The target is a DUF3892 domain-containing protein from Ignavibacteria.

Target sequence: MIERKVTNTRKDENGRIIDFCNPVEWWSPRNAIEVINDIEESYYLYYVVVNGQKVLIKVINGSVEKFLRTDPDKTTKNYLDDLPVLESTMHK

Starting minibinder: SAEIIRRARALKRAARENPESVSIEDLGFYIDYQPIVDGDLPLLERLAELLRKSKRPGAEALYQRLRRVIAEDLARRQQ

In silico complex, binder last:
């Protein structure tokens, strides 16, 4: 199974994660809907490094919609919110 | 899985027929999974040349990844 390390996120105006990123990787940025599909289709595994340990990102079925968080069996909180947020910049 | 094999096989054919019509994402998927559909080193070399010349977003990064994939394949053949 191919694994993708996530090092950064991008968030919308409401603080919702919209992109999963690793700036040195060809696949980055990848939007959250596509990441959910990649995981559910078993195309890719996504992970973060927390305290030197690989922790998978899982799809969670919420009451309204699916969302992503670090594996709840391995982490007490969602470490995705701890990742550095890439700035949106207007430049050319 | 059978779904990955079907998608990789379809992308192999599309890349052979008209690689410029295949998205960077789909080329990346094929490159990631091409070993499970019997590889094709000549095709990988063609894709590398296309990506090297391409101005499409993501092409340069995928080119660098594909270069490593090709180098690893060549190393295995020479053991």
């Amino acid at each position: 199974m191919i694994e993708r390390k996530v090092t950064n996120t991008r968030k919308d105006e409401n603080g919702r994660i919209i992109d999963f990123c690793n700036p040195v990787e060809w696949w980055s940025p990848r939007n959250a809907i596509e990441v959910i599909n990649d995981i559910e289709e078993s195309y890719y595994l996504y992970y973060v490094v927390v305290n030197g340990q690989k922790v998978l990102i899982k799809v969670i079925n919420g009451s309204v919609e699916k969302f992503l968080r670090t594996d709840p069996d391995k982490t007490t909180k969602n470490y995705l919110d701890d990742l550095p947020v890439l700035e949106s910049t207007m430049h050319k | 899985s059978a779904e990955i094999i079907r998608r990789a096989r379809a992308l192999k054919r599309a890349a052979r027929e008209n690689p410029e019509s295949v998205s960077i994402e789909d080329l990346g998927f094929y490159i990631d999974y091409q070993p499970i559909v019997d590889g094709d080193l000549p095709l990988l070399e063609r894709l590398a040349e296309l990506l090297r010349k391409s101005k499409r977003p993501g092409a340069e990064a995928l080119y660098q990844r594909l270069r490593r994939v090709i180098a690893e394949d060549l190393a295995r053949r020479q053991q």

All structures and outcomes here came from computational prediction, and real binding may differ.

## Round 1: positions 2 and 3

With A2P and E3A in the binder's first helix, predicted affinity rose. Glu3 had grazed the target's Glu41 and Tyr43, whereas neither Pro2 nor Ala3 made steady contact. Removing an acid near Glu41 may have eased repulsion. Elsewhere, the binder's Glu25 gained packing against target Arg30, and its Tyr33 gained a hydrogen bond to the backbone of target Ile2. This variant became the template.

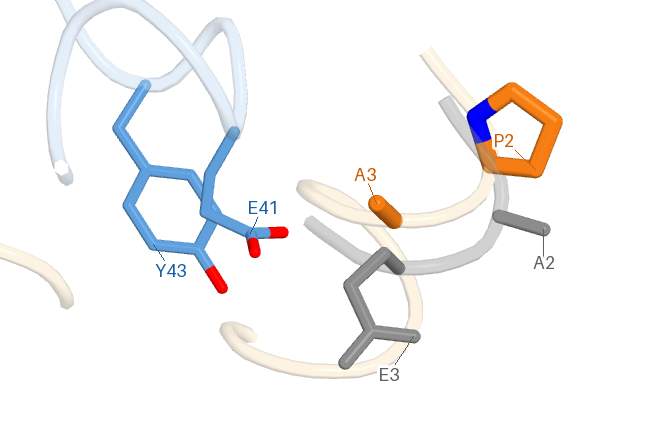
A2P and E3A near target Glu41 and Tyr43, with old side chains in gray, new ones in orange and target residues in blue. Here and below, any dashes link polar atoms that lie close in one sampled model; the discussion ignores those that don't recur across predictions.

## Round 2: positions 32 and 33

D32F and Y33S, in helix 2, gave a large predicted loss, with no reliable pose. Asp32 had packed against target Ile2 and hydrogen-bonded to Tyr44. Tyr33 had packed against both and hydrogen-bonded to the target backbone at Ile2 and Tyr43. Phenylalanine lacks aspartate's hydrogen-bonding group, and serine is probably too short to replace tyrosine.

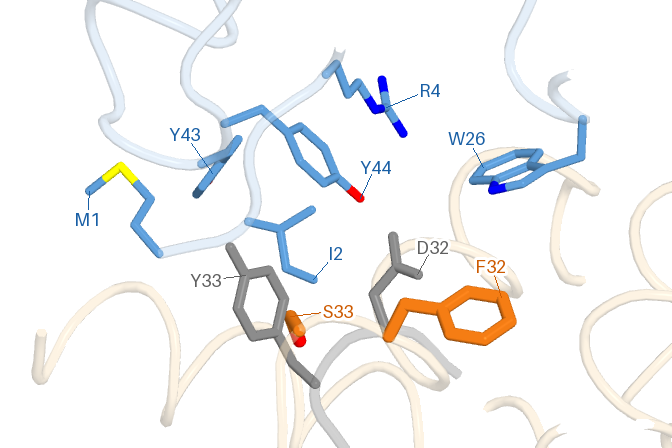
D32F and Y33S overlaid on the template's pose, near target Ile2, Tyr43 and Tyr44.

## Round 3: positions 7 and 62

R7F with L62Y made a much poorer predicted binder, which could not be placed with confidence. Arg7, in helix 1, had rested on target Tyr43, and Leu62, in helix 4, on target Trp26. Although aromatic rings often pack well together, these rigid replacements may not have fitted.

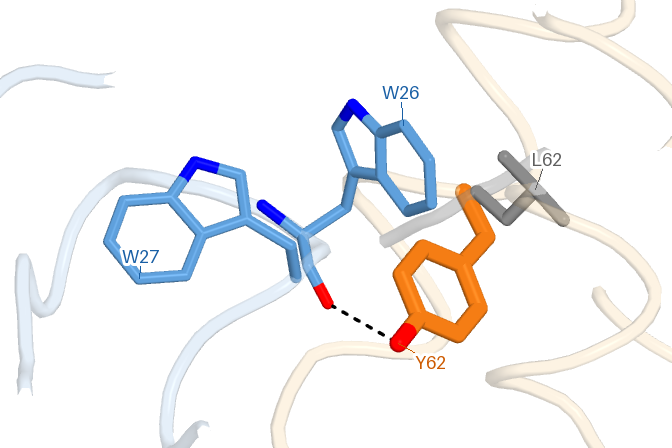
L62Y beside target Trp26 and Trp27.

## Round 4: positions 62 and 65

After L62N and R65P, predicted affinity fell. Asn62 kept leucine's contact with target Trp26 and added a hydrogen bond to the Val24 backbone, while the binder's Arg56 gained one to the Trp26 backbone. However, Pro65 lost arginine's packing against Trp26, as did the unchanged Ala61. Proline may have distorted helix 4, outweighing the new bonds.

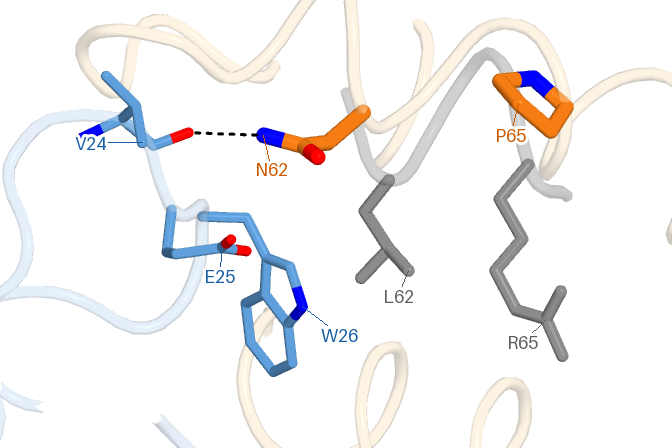
L62N and R65P near target Val24, Glu25 and Trp26, with the old binder overlaid on the new pose.

## Round 5: positions 32 and 62

D32E and L62I were expected to reduce affinity sharply, and the pose was uncertain. Both mutations preserved chemistry but changed shape. The longer glutamate could have misplaced the acid that bonded to target Tyr44, and isoleucine, branching nearer the backbone, could have sat less well on Trp26.

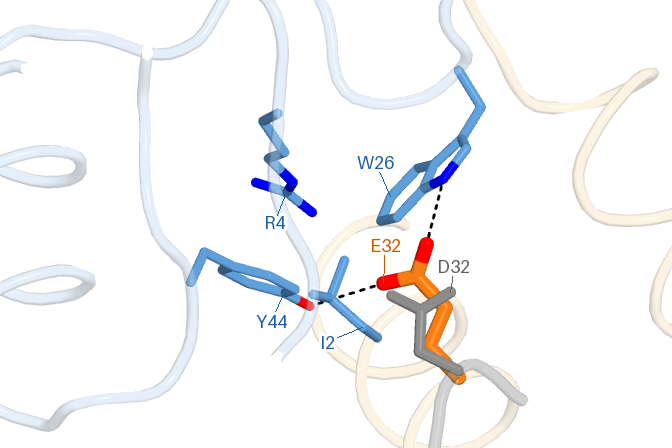
D32E among target Ile2, Arg4, Trp26 and Tyr44.

## Round 6: positions 33 and 65

Predicted affinity was far lower with Y33E and R65V, and no dependable complex emerged. Glutamate put a charge where Tyr33's ring had met target Ile2 and Tyr44. Valine, short and poorly suited to helices, may not have reached target Trp26 as Arg65 had.

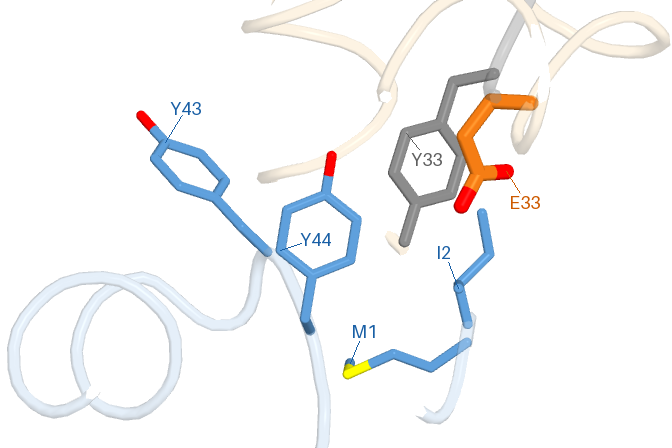
Y33E near target Ile2, Tyr43 and Tyr44.

## Round 7: positions 25 and 32

E25M and D32M brought a large predicted loss and left the binder's placement unresolved. Glu25, in helix 2, had formed a salt bridge with target Arg30, and Asp32 a hydrogen bond with Tyr44. Methionine offers packing surface but is a poor substitute for either polar interaction.

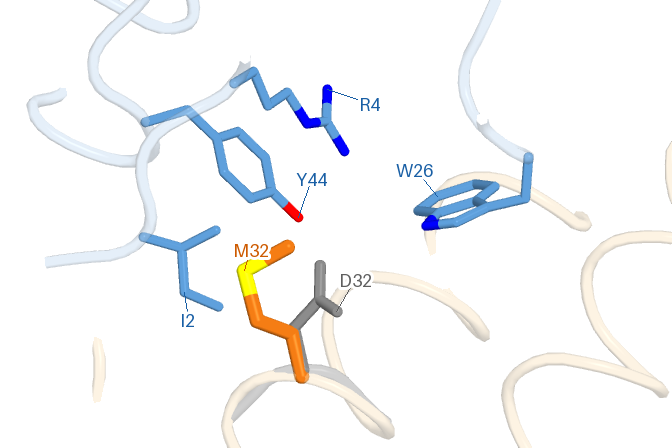
D32M overlaid on the template's pose, near target Ile2, Trp26 and Tyr44.

## Round 8: positions 29 and 62

The F29M and L62V variant was a poorer predicted binder. Met29, in helix 2, still packed against target Tyr43 and Tyr44, and Val62 against Trp26. The binder's Glu25, however, lost its packing and salt bridge with target Arg30. The altered hydrophobic shapes may have shifted the binder enough to disturb that pairing.

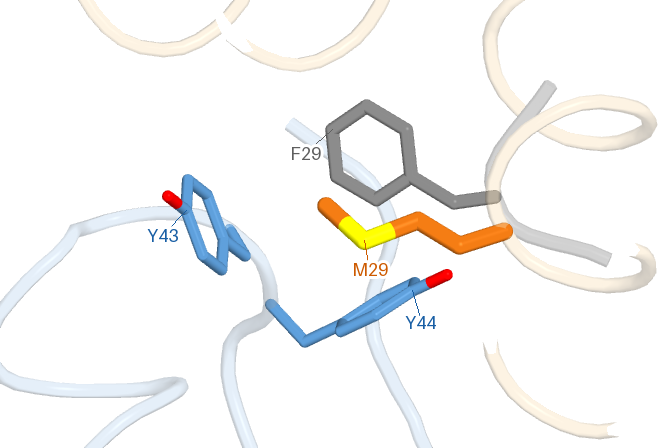
F29M against target Tyr43 and Tyr44.

## Round 9: positions 25 and 62

With E25R and L62I, predicted affinity fell steeply and no trustworthy pose remained. Glu25 had sat near the like-charged target Glu34, which might have welcomed arginine, but its salt-bridge partner Arg30 would be expected to repel it. The isoleucine, facing target Trp26 as in round 5, may also have contributed.

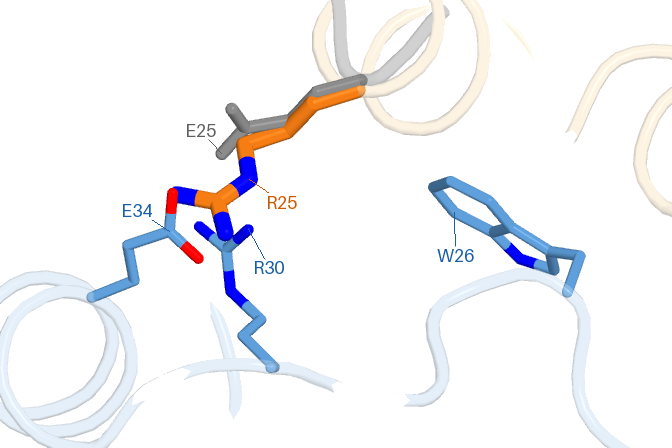
E25R overlaid on the template's pose, near target Trp26, Arg30 and Glu34.

## Round 10: positions 25 and 33

E25V together with Y33L was expected to reduce affinity greatly, and the complex was poorly defined. Valine could not form the salt bridge with target Arg30. Leucine retained hydrophobic bulk but lacked the hydroxyl with which tyrosine can bond to the target backbone.

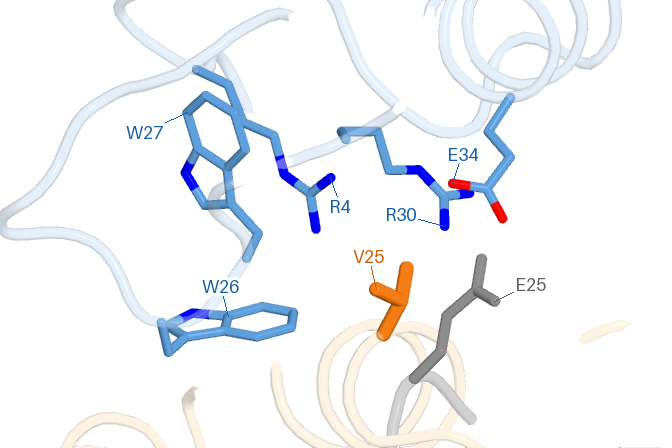
E25V near target Arg4, Trp26, Arg30 and Glu34.

## Round 11: positions 7 and 32

R7Y and D32Y produced a much poorer predicted binder without a credible pose. Rings replaced the flexible Arg7 on target Tyr43 and the small Asp32 beside Ile2 and Tyr44. As with phenylalanine at these positions, crowding was a possible cause.

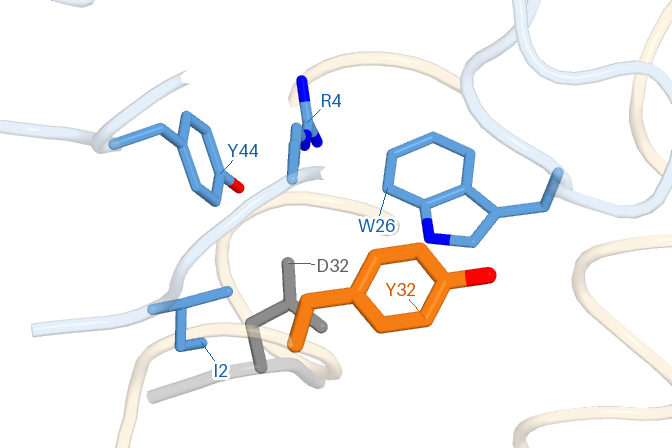
D32Y overlaid on the template's pose, near target Ile2, Trp26 and Tyr44.

## Round 12: positions 12 and 65

K12R and R65H gave a predicted gain. Position 12, in helix 1, made no lasting target contact before or after, while His65 packed against target Trp26 as arginine had. The binder's Glu25 gained packing with Trp26 and a salt bridge with target Arg4, although Asp32 lost its hydrogen bond to target Tyr44. Histidine's compact ring may have suited the tryptophan, but its effect was not isolated. This became the template.

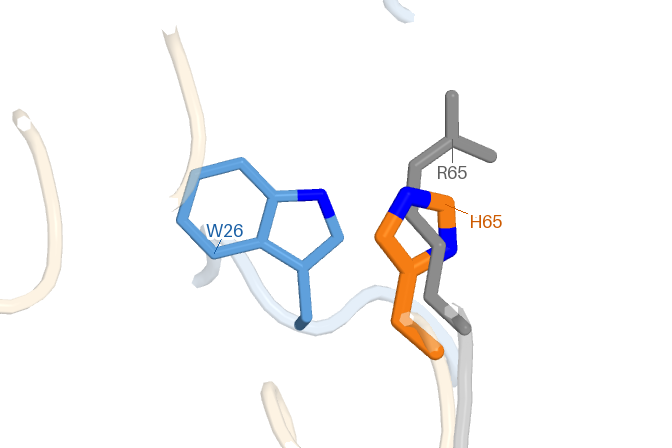
R65H against target Trp26.

## Round 13: positions 29 and 62

For F29Y with L62F, predicted affinity was far lower and the binding mode was unclear. Phe29, which had packed against target Tyr43 and Tyr44, gained a hydroxyl, and Leu62 became a ring beside Trp26. Either site may have lacked room for the extra atoms.

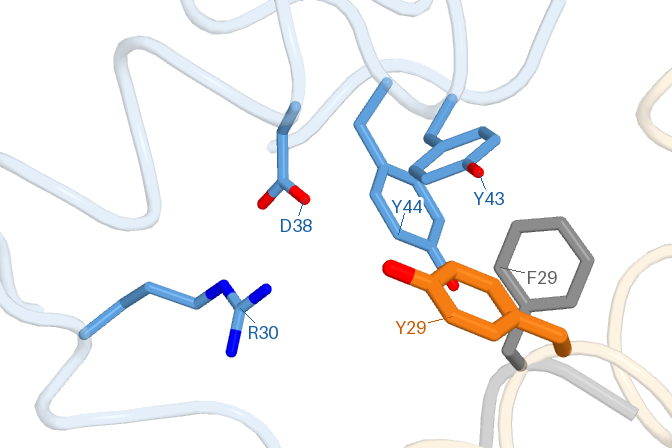
F29Y near target Arg30, Asp38, Tyr43 and Tyr44.

## Round 14: positions 62 and 65

L62E and H65L led to a large predicted loss, with no convincing pose. Both original residues had packed against target Trp26. Burying glutamate against that ring was probably costly, and leucine at position 65 did not make up for it.

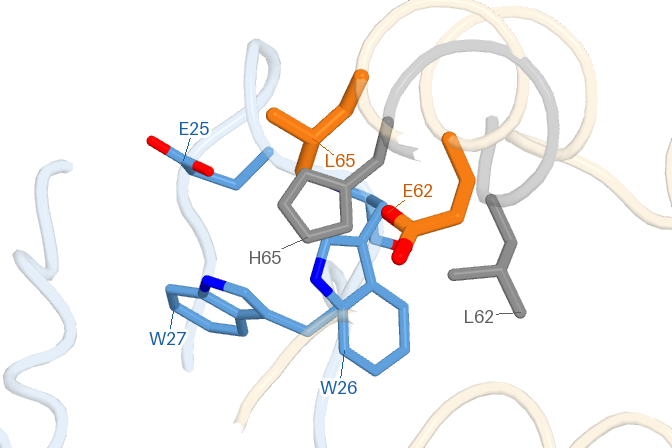
L62E and H65L overlaid on the template's pose, near target Glu25, Trp26 and Trp27.

## Round 15: positions 25 and 33

With E25L and Y33W, predicted affinity dropped sharply. Leu25 lost the salt bridges to target Arg4 and Arg30 and only brushed Trp26, Arg30 and Glu34. Trp33 still packed against target Ile2 but lost tyrosine's backbone hydrogen bonds and its packing with Tyr44. The binder's Asp32 regained its bond to Tyr44, apparently too little compensation.

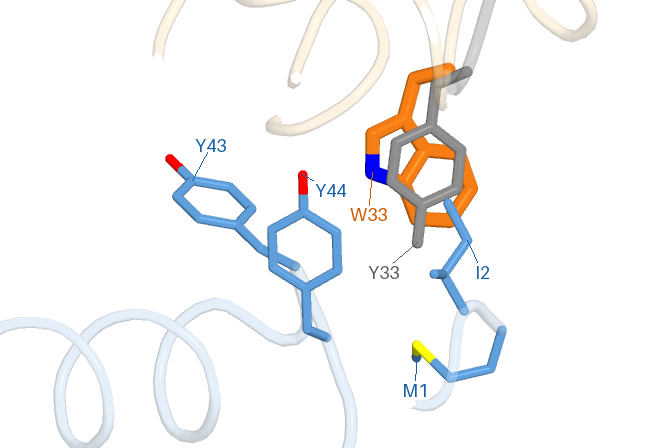
Y33W near target Ile2, Tyr43 and Tyr44.

## Round 16: positions 7 and 32

R7T and D32A were expected to reduce affinity substantially. Thr7 made only glancing contact with target Tyr43, and Ala32 with Ile2, where the original residues had packed. Since the template already lacked Asp32's hydrogen bond, lost packing was the likelier explanation.

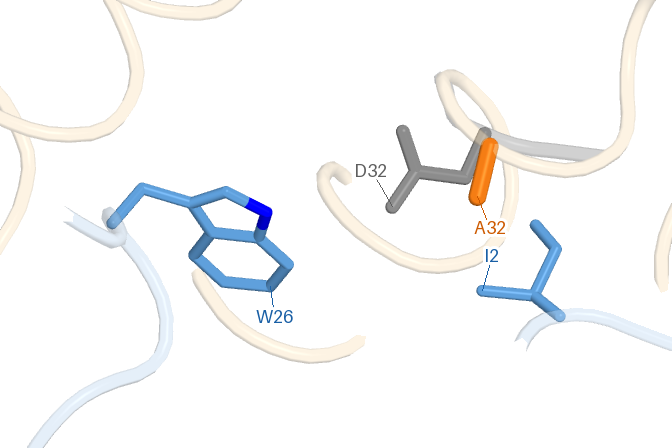
D32A near target Ile2 and Trp26.

## Round 17: positions 11 and 25

With L11D and E25D, predicted affinity was higher. Position 11, in helix 1, had no stable target contact in either form. Asp25 kept the salt bridge to target Arg30 but gave up the one to Arg4 and the packing with Trp26 and Arg30. It also no longer lay close to target Asp38, so reduced repulsion may have helped, though the contacts did not fully explain the gain. The pair was carried into the template.

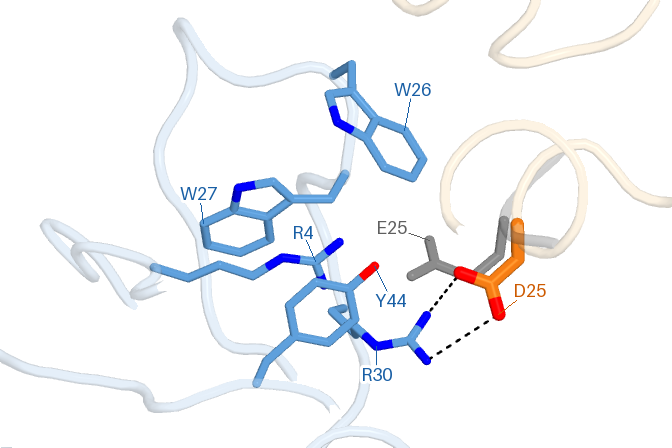
E25D near target Arg4, Trp26 and Arg30.

## Round 18: positions 29 and 62

F29Q with L62I caused a large predicted loss, and the binder could not be positioned reliably. Polar glutamine probably replaced Phe29's packing against target Tyr43 and Tyr44 poorly. Isoleucine facing Trp26 again accompanied a loss, though it was never tried alone.

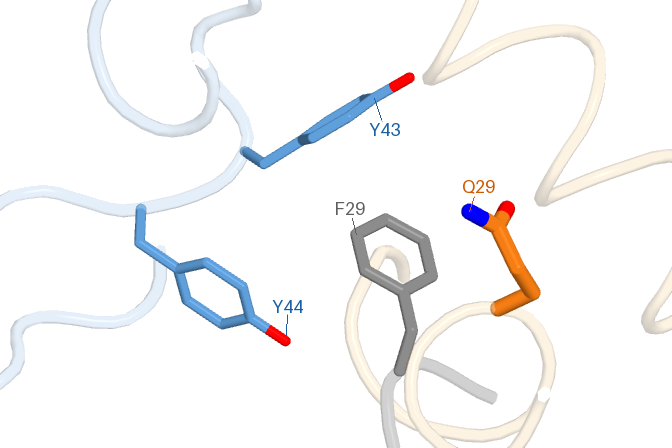
F29Q overlaid on the template's pose, beside target Tyr43 and Tyr44.

## The final design and the target's preferences

The best design came from round 17 and carried A2P, E3A, L11D, K12R, E25D and R65H. It had a confidently modelled interface and was a far better predicted binder than the starting design.

Final sequence: SPAIIRRARADRRAARENPESVSIDDLGFYIDYQPIVDGDLPLLERLAELLRKSKRPGAEALYQHLRRVIAEDLARRQQ

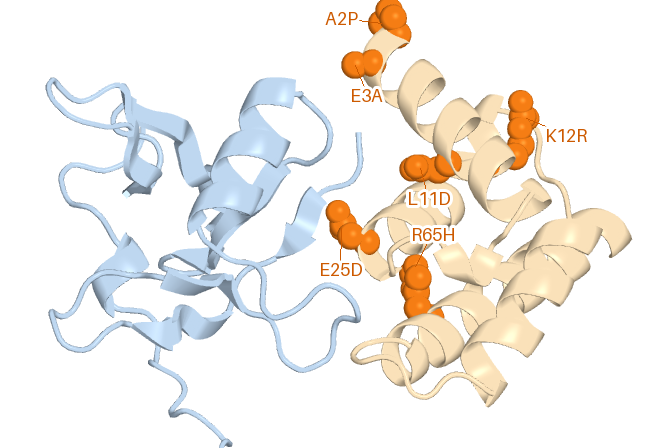
The final complex, with the target in pale blue, the binder in pale orange and side chains that differ from the start as orange spheres.

Because mutations always came in pairs, preferences at single positions remain inferences. On helix 2, the predictions favored Phe29 against the target's Tyr43 and Tyr44, a compact Asp32 against Ile2, and Tyr33 both packing and hydrogen-bonding to the target backbone. Position 25 favored an acid paired with target Arg30, with aspartate in the best design.

On helix 1, Ile4 and the long, flexible Arg7 covered target Tyr43. On helix 4, Ala61, Leu62 and His65 covered target Trp26, where the predictions favored leucine's particular shape at 62 and accepted a small ring at 65. Ile4 and Ala61 were never varied.

The predictions argued against replacing Phe29, Asp32, Tyr33 or Leu62, even with similar residues. They also disfavored aromatic or short side chains at 7, hydrophobic or positive ones at 25, proline, valine or leucine at 65, and possibly an acid near the target's Glu41.